# Side-chain swaps in a minibinder against a PH domain-containing protein

The target is a PH domain-containing protein from Archelosauria.

Target sequence: MDEVVVKQGLLYLQQQQTFGKKWRKFWAVLYRESACSCAHLELFEGSGPPTSEKPKKAESGKKLIKLSNCVHVAEANGDTSSPKETVPFILETTDKRYLLAAESTEVANWVLTLCDLAFAVRVAACSWWWWGVM

Starting binder: GKESKRELFKELMKILYPDAQQLIEEVLEDPSADEEILKKYSHIFSDEEMRRLFKVLVERAKRYKKMGVSREEAKEALMKNFMQNLYDYVQ

The predicted pose of the binder on its target:
Amino acid sequence: MDEVVVKQGLLYLQQQQTFGKKWRKFWAVLYRESACSCAHLELFEGSGPPTSEKPKKAESGKKLIKLSNCVHVAEANGDTSSPKETVPFILETTDKRYLLAAESTEVANWVLTLCDLAFAVRVAACSWWWWGVM
Amino acid sequence: GKESKRELFKELMKILYPDAQQLIEEVLEDPSADEEILKKYSHIFSDEEMRRLFKVLVERAKRYKKMGVSREEAKEALMKNFMQNLYDYVQ
């Protein structure tokens, strides 16, 4: 595995439920771009990193958000409610708009790091695998 | 298989690359003219998923101009992003 974790921790994701919208806890792992994949965010249901046990259901509960089609990352406006002691932020891709929340002391770091990875300019020509196909 | 998808991507890139270079220069020149540019390049952006890739280029161009990134760095970054998303599109 040549993927590198840049940041990880607890995030909440607002999901549509049968009874309306609900905030759910996910352990988030943020990866920088590698030879094998674009920069991306993985969300694992639960309050901590996935353990070494590996039932197929745990892997199927994972969400993958590619940053290559990200168009916007910013704190949500002050009218958006979120869990106690958290601050909501938006991660928008062309596929979906994700409403997330992080602990208030962490939200700025999450937004900044996501922006840095999504909109990186100085990624070296590490897209050799794209050009090498040519 | 994967080999045939790589060949499809290579053929698509050969056809699209010159247009993509020009498109990216136009988007960087004036990202607010996105609707006019999209019409000009409608032969590339004929389906909804491809039009979403165009939106990515426009929004990234706006951000790079705000950040003060040099034009050459921005062109390279936008082309890399376009190619990456195009590769995913053919998968």

All structures and binding effects described here are computed predictions, not measurements.

## 1. R52V and E59M

Predicted binding is reduced, so the starting design remains the baseline. Both swaps sit in binder helix 3. R52 rests against target T94, which the shorter valine only grazes, while methionine keeps E59's contact with target V71. Binder N85 also loses its packing and backbone hydrogen bond with target S68. Lost reach at 52 may contribute, but neither swap is tested alone.

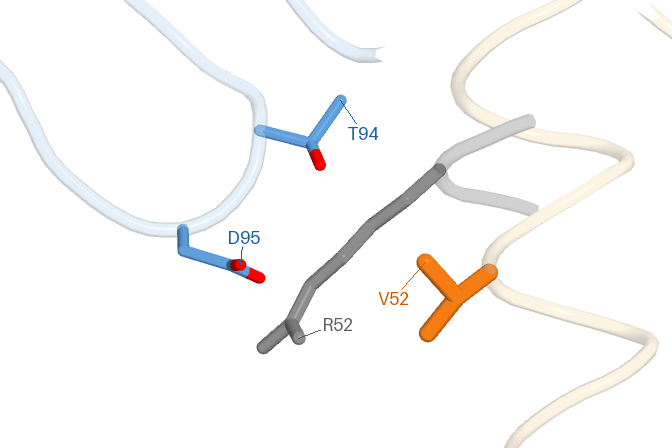
R52V near target T94 and D95, with the old side chain gray, the new one orange and target residues blue. Throughout, dashed lines are the polar contacts of just the one model drawn; the text counts only contacts that most of the models share.

## 2. Y17L and M83K

Computed binding goes up, and this variant becomes the baseline. Position 17 in helix 1 has no lasting target contact as either residue, and in helix 4, lysine gives up M83's faint touch on target W130. Elsewhere, binder V56 gains contact with target T94, and binder R60 adds a hydrogen bond to the target's C70 backbone. The benefit may therefore be indirect, through better seating of helix 3.

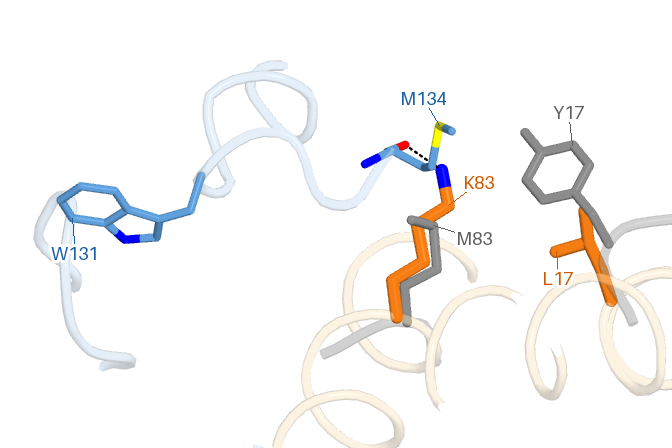
M83K and Y17L, shown with target W131 and M134.

## 3. F9W and A77V

Predicted binding is essentially unchanged, and the baseline stays. In helix 1, tryptophan reaches target G132, where F9 has no consistent contact. In helix 4, valine settles against target V121, whereas A77 only brushes A120 and V121. Both additions are chemically reasonable, but extra contact need not bring a predicted gain.

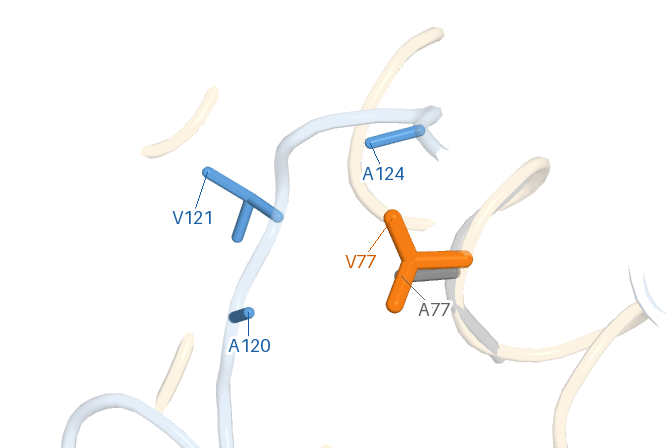
A77V beside target A120, V121 and A124.

## 4. K10N, V56H and E76D

Predicted affinity decreases sharply, and the swaps are dropped. Histidine keeps V56's contacts with target N69 and T94 and adds a hydrogen bond to the S68 backbone. However, its helix 3 neighbors suffer: R52 loses target T94 and a salt bridge to D95, and E59 loses target V71. The larger ring may displace them, despite new contacts from binder R63 and D88. N10 loses lysine's slight touch on target M134, and position 76 stays clear of the target.

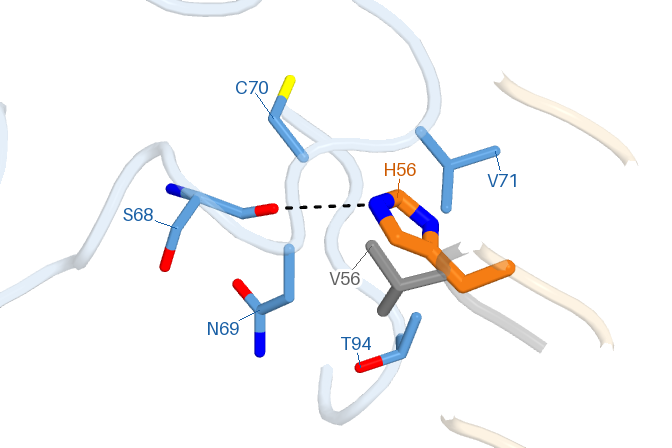
V56H among target S68, N69, C70, V71 and T94.

## 5. R60L and K80N

The calculation strongly disfavors this pair, so the baseline holds. No reliable binding pose emerges. R60, in helix 3, normally hydrogen-bonds to the target backbone at L67, S68, C70 and A118 while lying against F119. Leucine has no side-chain donors to do that. Asparagine also removes the charge behind the salt bridge from K80, in helix 4, to target E33. Either loss could be serious.

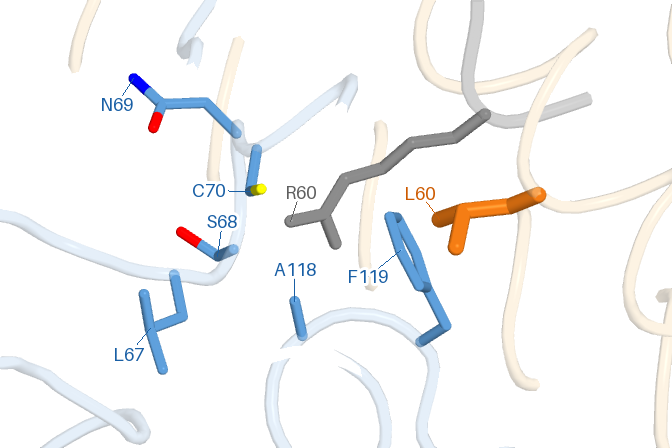
R60L with target L67, S68, N69, C70, A118 and F119.

## 6. E59F and D88R

Computed binding goes down steeply, and neither swap is kept. Phenylalanine preserves E59's contact with target V71. In helix 4, arginine replaces D88's salt bridge to target K66 with two positive charges close together. That repulsion is a plausible cause, and new hydrogen bonds from R88 to target S68 and from binder R6 to the target's G132 backbone evidently do not compensate.

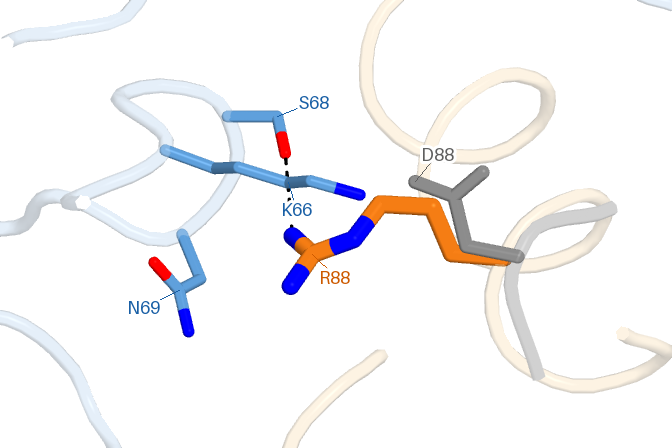
D88R next to target K66, S68 and N69.

## 7. E59Q and K83F

Predicted binding is greatly reduced, leaving the baseline in place. Glutamine retains little of E59's contact with target V71. F83 finds an aromatic partner in target W129, but the binder shifts. Helix 1 gains contacts with target W128 and W129, while binder R60 and Y64 lose hydrogen bonds to the target backbone at C70 and F119, respectively. Trading those bonds for tryptophan contacts appears unfavorable.

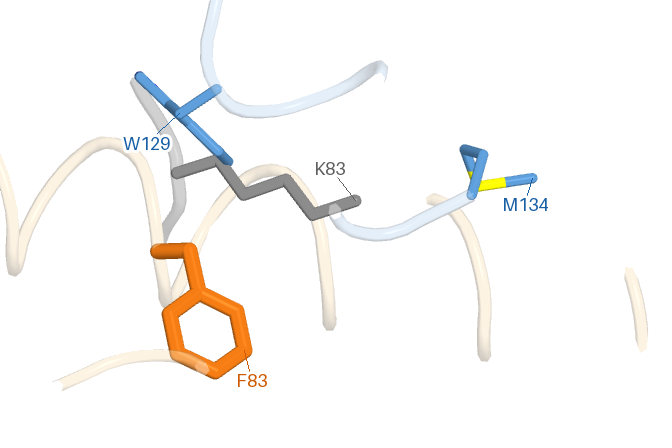
K83F with target W129 and M134.

## 8. F9D, R60L and E73I

Predicted affinity decreases heavily, and the variant is set aside. The binder cannot be placed with confidence. Leucine again removes R60's backbone hydrogen bonds, this time with K80 intact, which strengthens the case for arginine. Still, D9 puts a charge in place of a hydrophobic ring in helix 1, and I73 replaces a helix 4 glutamate that touches target V121.

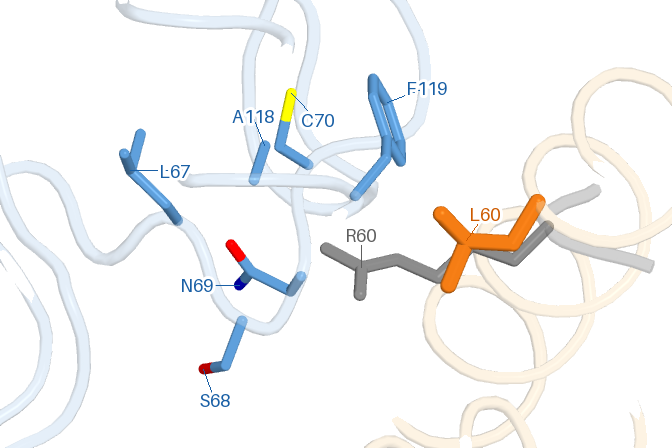
R60L laid onto the earlier design's pose, with target L67, S68, C70, A118 and F119.

## 9. K10R and R52K

The calculation favors this pair, which becomes the new baseline. Both swaps preserve positive charge. R10 skims target V133 as well as the M134 that lysine touches, and K52 keeps arginine's contact with target T94 and salt bridge to D95. Binder E49 now lies near target D95, an unpromising pairing of like charges. These small contact changes do not clearly explain the gain.

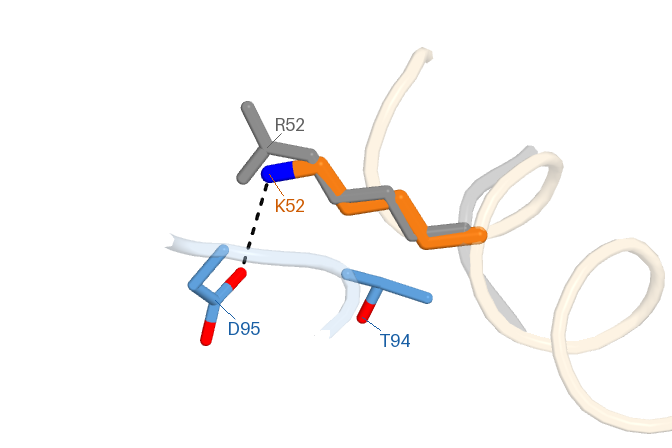
R52K beside target T94 and D95.

## 10. V56I, E59P and K80P

Computed binding goes down drastically, so the baseline is retained. The model yields no dependable pose. Proline lacks the backbone NH that a helix needs, and here it enters both helices 3 and 4, which may distort them. The swaps also remove K80's salt bridge to target E33 and replace E59 at target V71. Any effect of the larger isoleucine beside target N69 and T94 is masked.

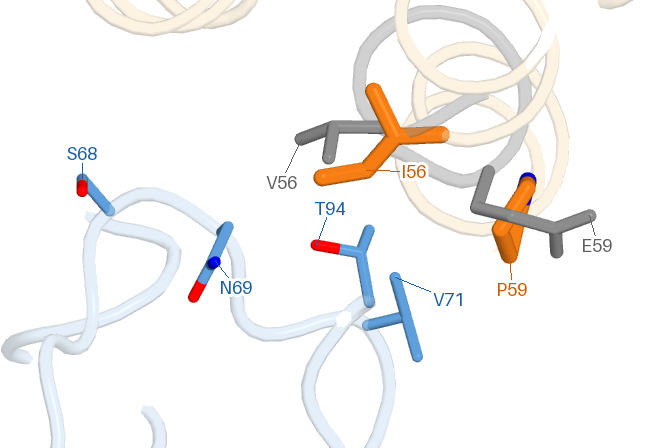
V56I and E59P with target S68, N69, V71 and T94.

## 11. E49Y, K52R and L86M

Predicted binding is reduced by a wide margin, and none of these carries forward. Y49, in helix 3, ends the like-charge pairing with target D95 but makes no regular contact. R52 still touches target T94 and hydrogen-bonds to its backbone, yet loses lysine's salt bridge to D95. Position 86 in helix 4 stays off the target. Binder K83 gains target W130, while binder Y64 loses its bond to the target's F119 backbone. The two lost polar interactions may explain the drop.

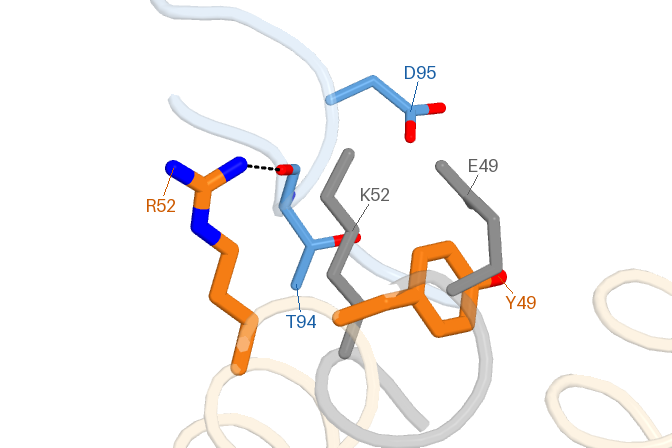
K52R and E49Y near target T94 and D95.

## 12. A33K, K55I and E76R

Predicted affinity increases, and all three swaps join the baseline. In helix 3, isoleucine turns K55's glancing contact with target T94 into real packing, plausibly because its branched hydrocarbon suits threonine's methyl group. In helix 4, arginine's long chain lies against target V123, which E76 hardly reaches. Binder position 33, in a loop, has no persistent target contact either way. The credit cannot be divided among them.

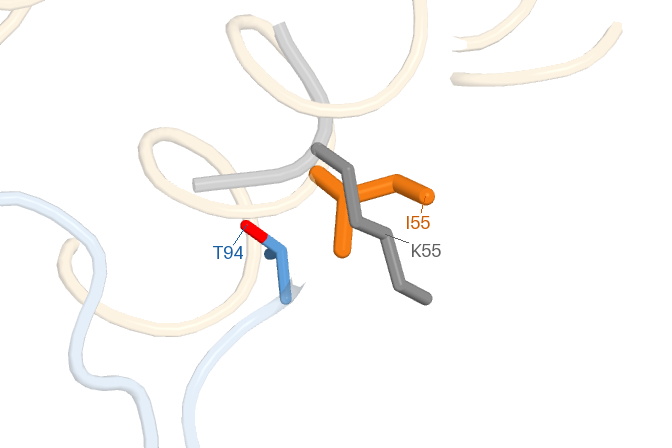
K55I against target T94.

## 13. R63Y and Y64W

Computed binding goes down markedly, and the baseline stands. Both helix 3 positions keep their partners: Y63 touches target F119, and W64 retains contact with target F119 and V121 and the hydrogen bond to the F119 backbone. Binder E73 and A77 gain target V121, while binder V56 loses target T94. Bulkier rings might tilt the helix, but the contacts do little to explain so large a drop.

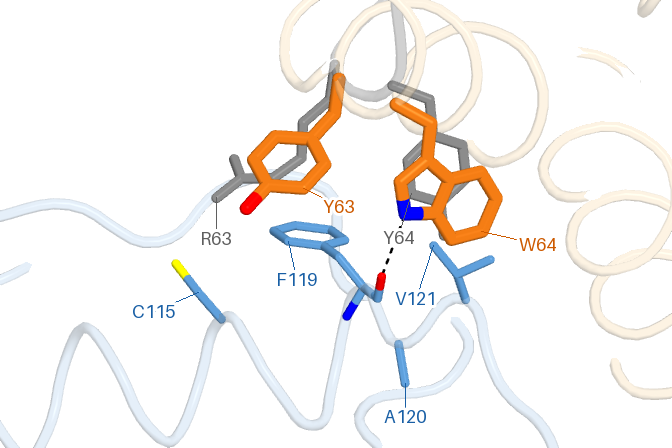
Y64W and R63Y with target C115, F119, A120 and V121.

## 14. R10K and R60V

This pair is heavily disfavored by the calculation and is discarded. No credible pose is found. In the baseline, R10 now hydrogen-bonds to the target's V133 backbone. Lysine at 10 supports a pose in earlier designs, so suspicion falls mainly on V60, which is too short and nonpolar to reproduce arginine's backbone bonds.

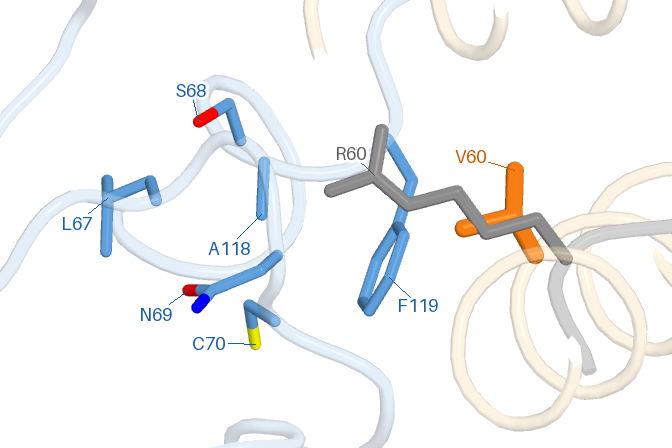
R60V overlaid on the earlier design's pose, with target L67, S68, C70, A118 and F119.

## 15. R60W and Y87T

Predicted binding is much reduced, so the baseline carries on. Tryptophan lies against target S68, A118 and F119, but of R60's backbone bonds keeps only the one to C70. In helix 4, the small threonine loses Y87's contacts with target W128, W129 and V133. The pose moves, separating binder V56 from target T94 and binder K80 from target V123. Bulk at 60 seems a poor substitute for multiple donors, though Y87T may contribute too.

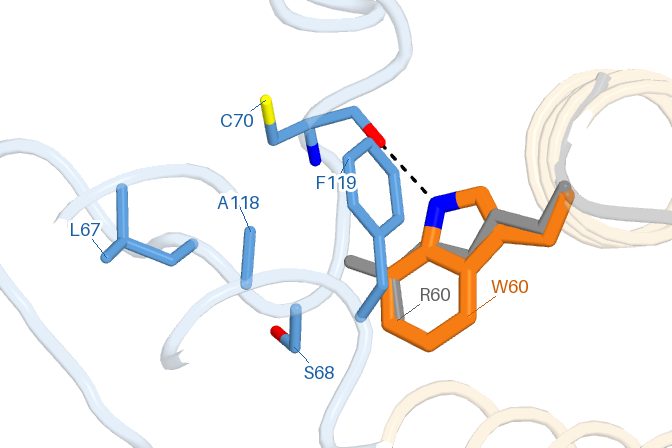
R60W with the old binder laid onto the new pose, beside target L67, S68, C70, A118 and F119.

## 16. L8R, Q21L and V56A

Predicted affinity decreases severely, and the swaps are not adopted. The pose becomes uncertain. Alanine trims the valine that sits against target N69 and T94, probably leaving a gap. L8 and Q21, in helix 1, have no sustained target contacts, but changing them could disturb the binder's own fold.

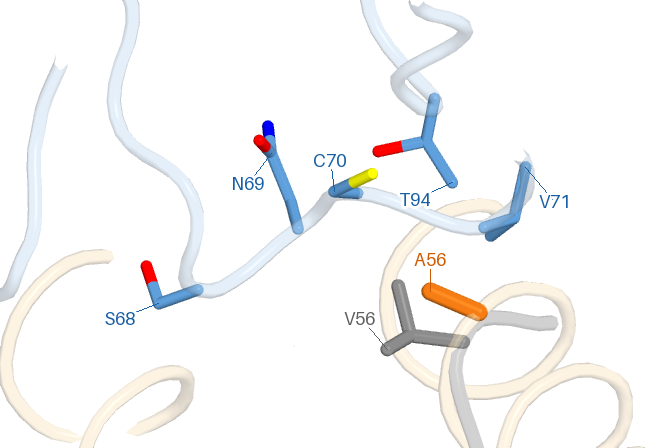
V56A placed on the earlier design's pose, with target S68, N69, C70, V71 and T94.

## 17. V69L and K80V

Computed binding goes down substantially, and the baseline is untouched. The calculation cannot settle on a pose. Binder V69, in a loop, touches target V121, where leucine may fit differently. K80 both lies along target V123 and forms a salt bridge with target E33. Valine lacks the reach and charge for that double role, making it the likelier cause.

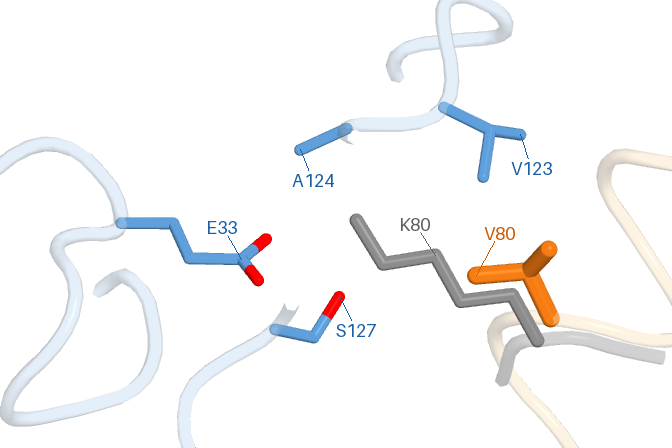
K80V superimposed on the earlier design's pose, with target E33, V123, A124 and S127.

## 18. I44V, K75R and Y87W

Predicted binding is about the same, so the baseline is kept. Tryptophan preserves Y87's contacts with target W128, W129 and V133 and adds G132, suggesting that this hydrophobic patch accepts either large ring. Positions 44 in helix 2 and 75 in helix 4 make no stable target contact before or after.

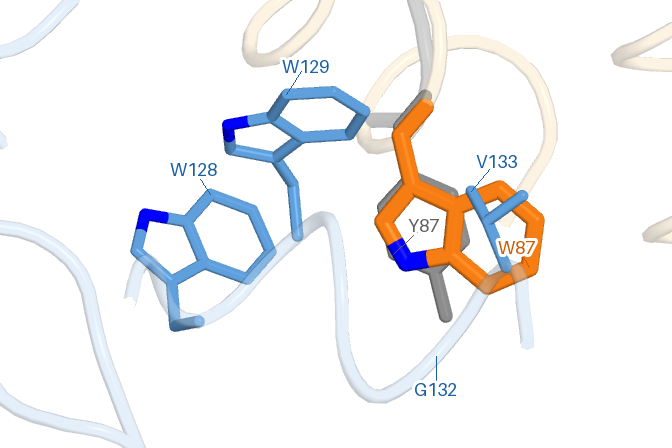
Y87W against target W128, W129, G132 and V133.

## 19. K52Q, Y64F and K80S

The calculation disfavors this variant by a large margin, and it is not kept. No trustworthy pose remains. Each swap removes a polar feature: Q52 lacks the charge for target D95, S80 the charge for target E33, and F64 the hydroxyl that presumably bonds to the target's F119 backbone. Their separate costs are unknown.

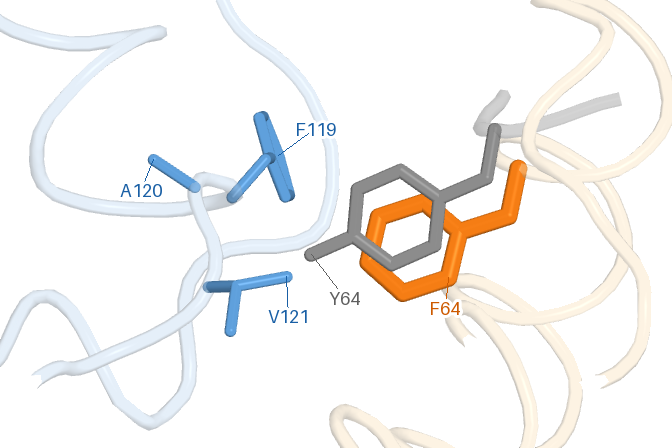
Y64F with target F119, A120 and V121.

## The best design and what the target wants

Variant 12 is best overall, carrying K10R, Y17L, A33K, R52K, K55I, E76R and M83K. Its predicted binding is greatly improved over the start, and its interface is modelled with confidence.

Final binder: GKESKRELFRELMKILLPDAQQLIEEVLEDPSKDEEILKKYSHIFSDEEMRKLFIVLVERAKRYKKMGVSREEAKRALMKNFKQNLYDYVQ

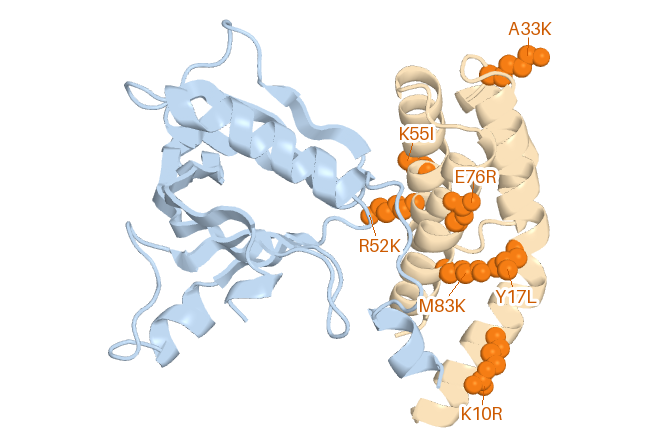
The final complex, with the target pale blue, the binder pale orange and side chains that differ from the start as orange spheres.

The predictions favor an interface carried by binder helices 3 and 4. Arginine at 60 bonds to the target backbone at L67, S68, C70 and A118, supported by N81 and N85 at target S68. Complementary charges surround it: binder K52 with target D95, K80 with target E33, and D88 with target K66. Every variant replacing R60 or K80 has much lower predicted binding, although each includes other swaps.

For packing, the predictions favor branched I55 and V56 at target T94, tyrosine at 64 by target F119 and V121, and a long side chain such as R76 over target V123. Position 87 suits tyrosine or tryptophan against target W128, W129 and V133, with binder R6, F9 and R10 covering the target's C-terminal end. E59 is worth keeping beside target V71, since no variant replacing it helps.

The calculations argue against prolines within the contact helices, positive charge facing target K66, shrinking V56, and added bulk or aromatic contacts that come at the expense of the backbone hydrogen bonds and salt bridges.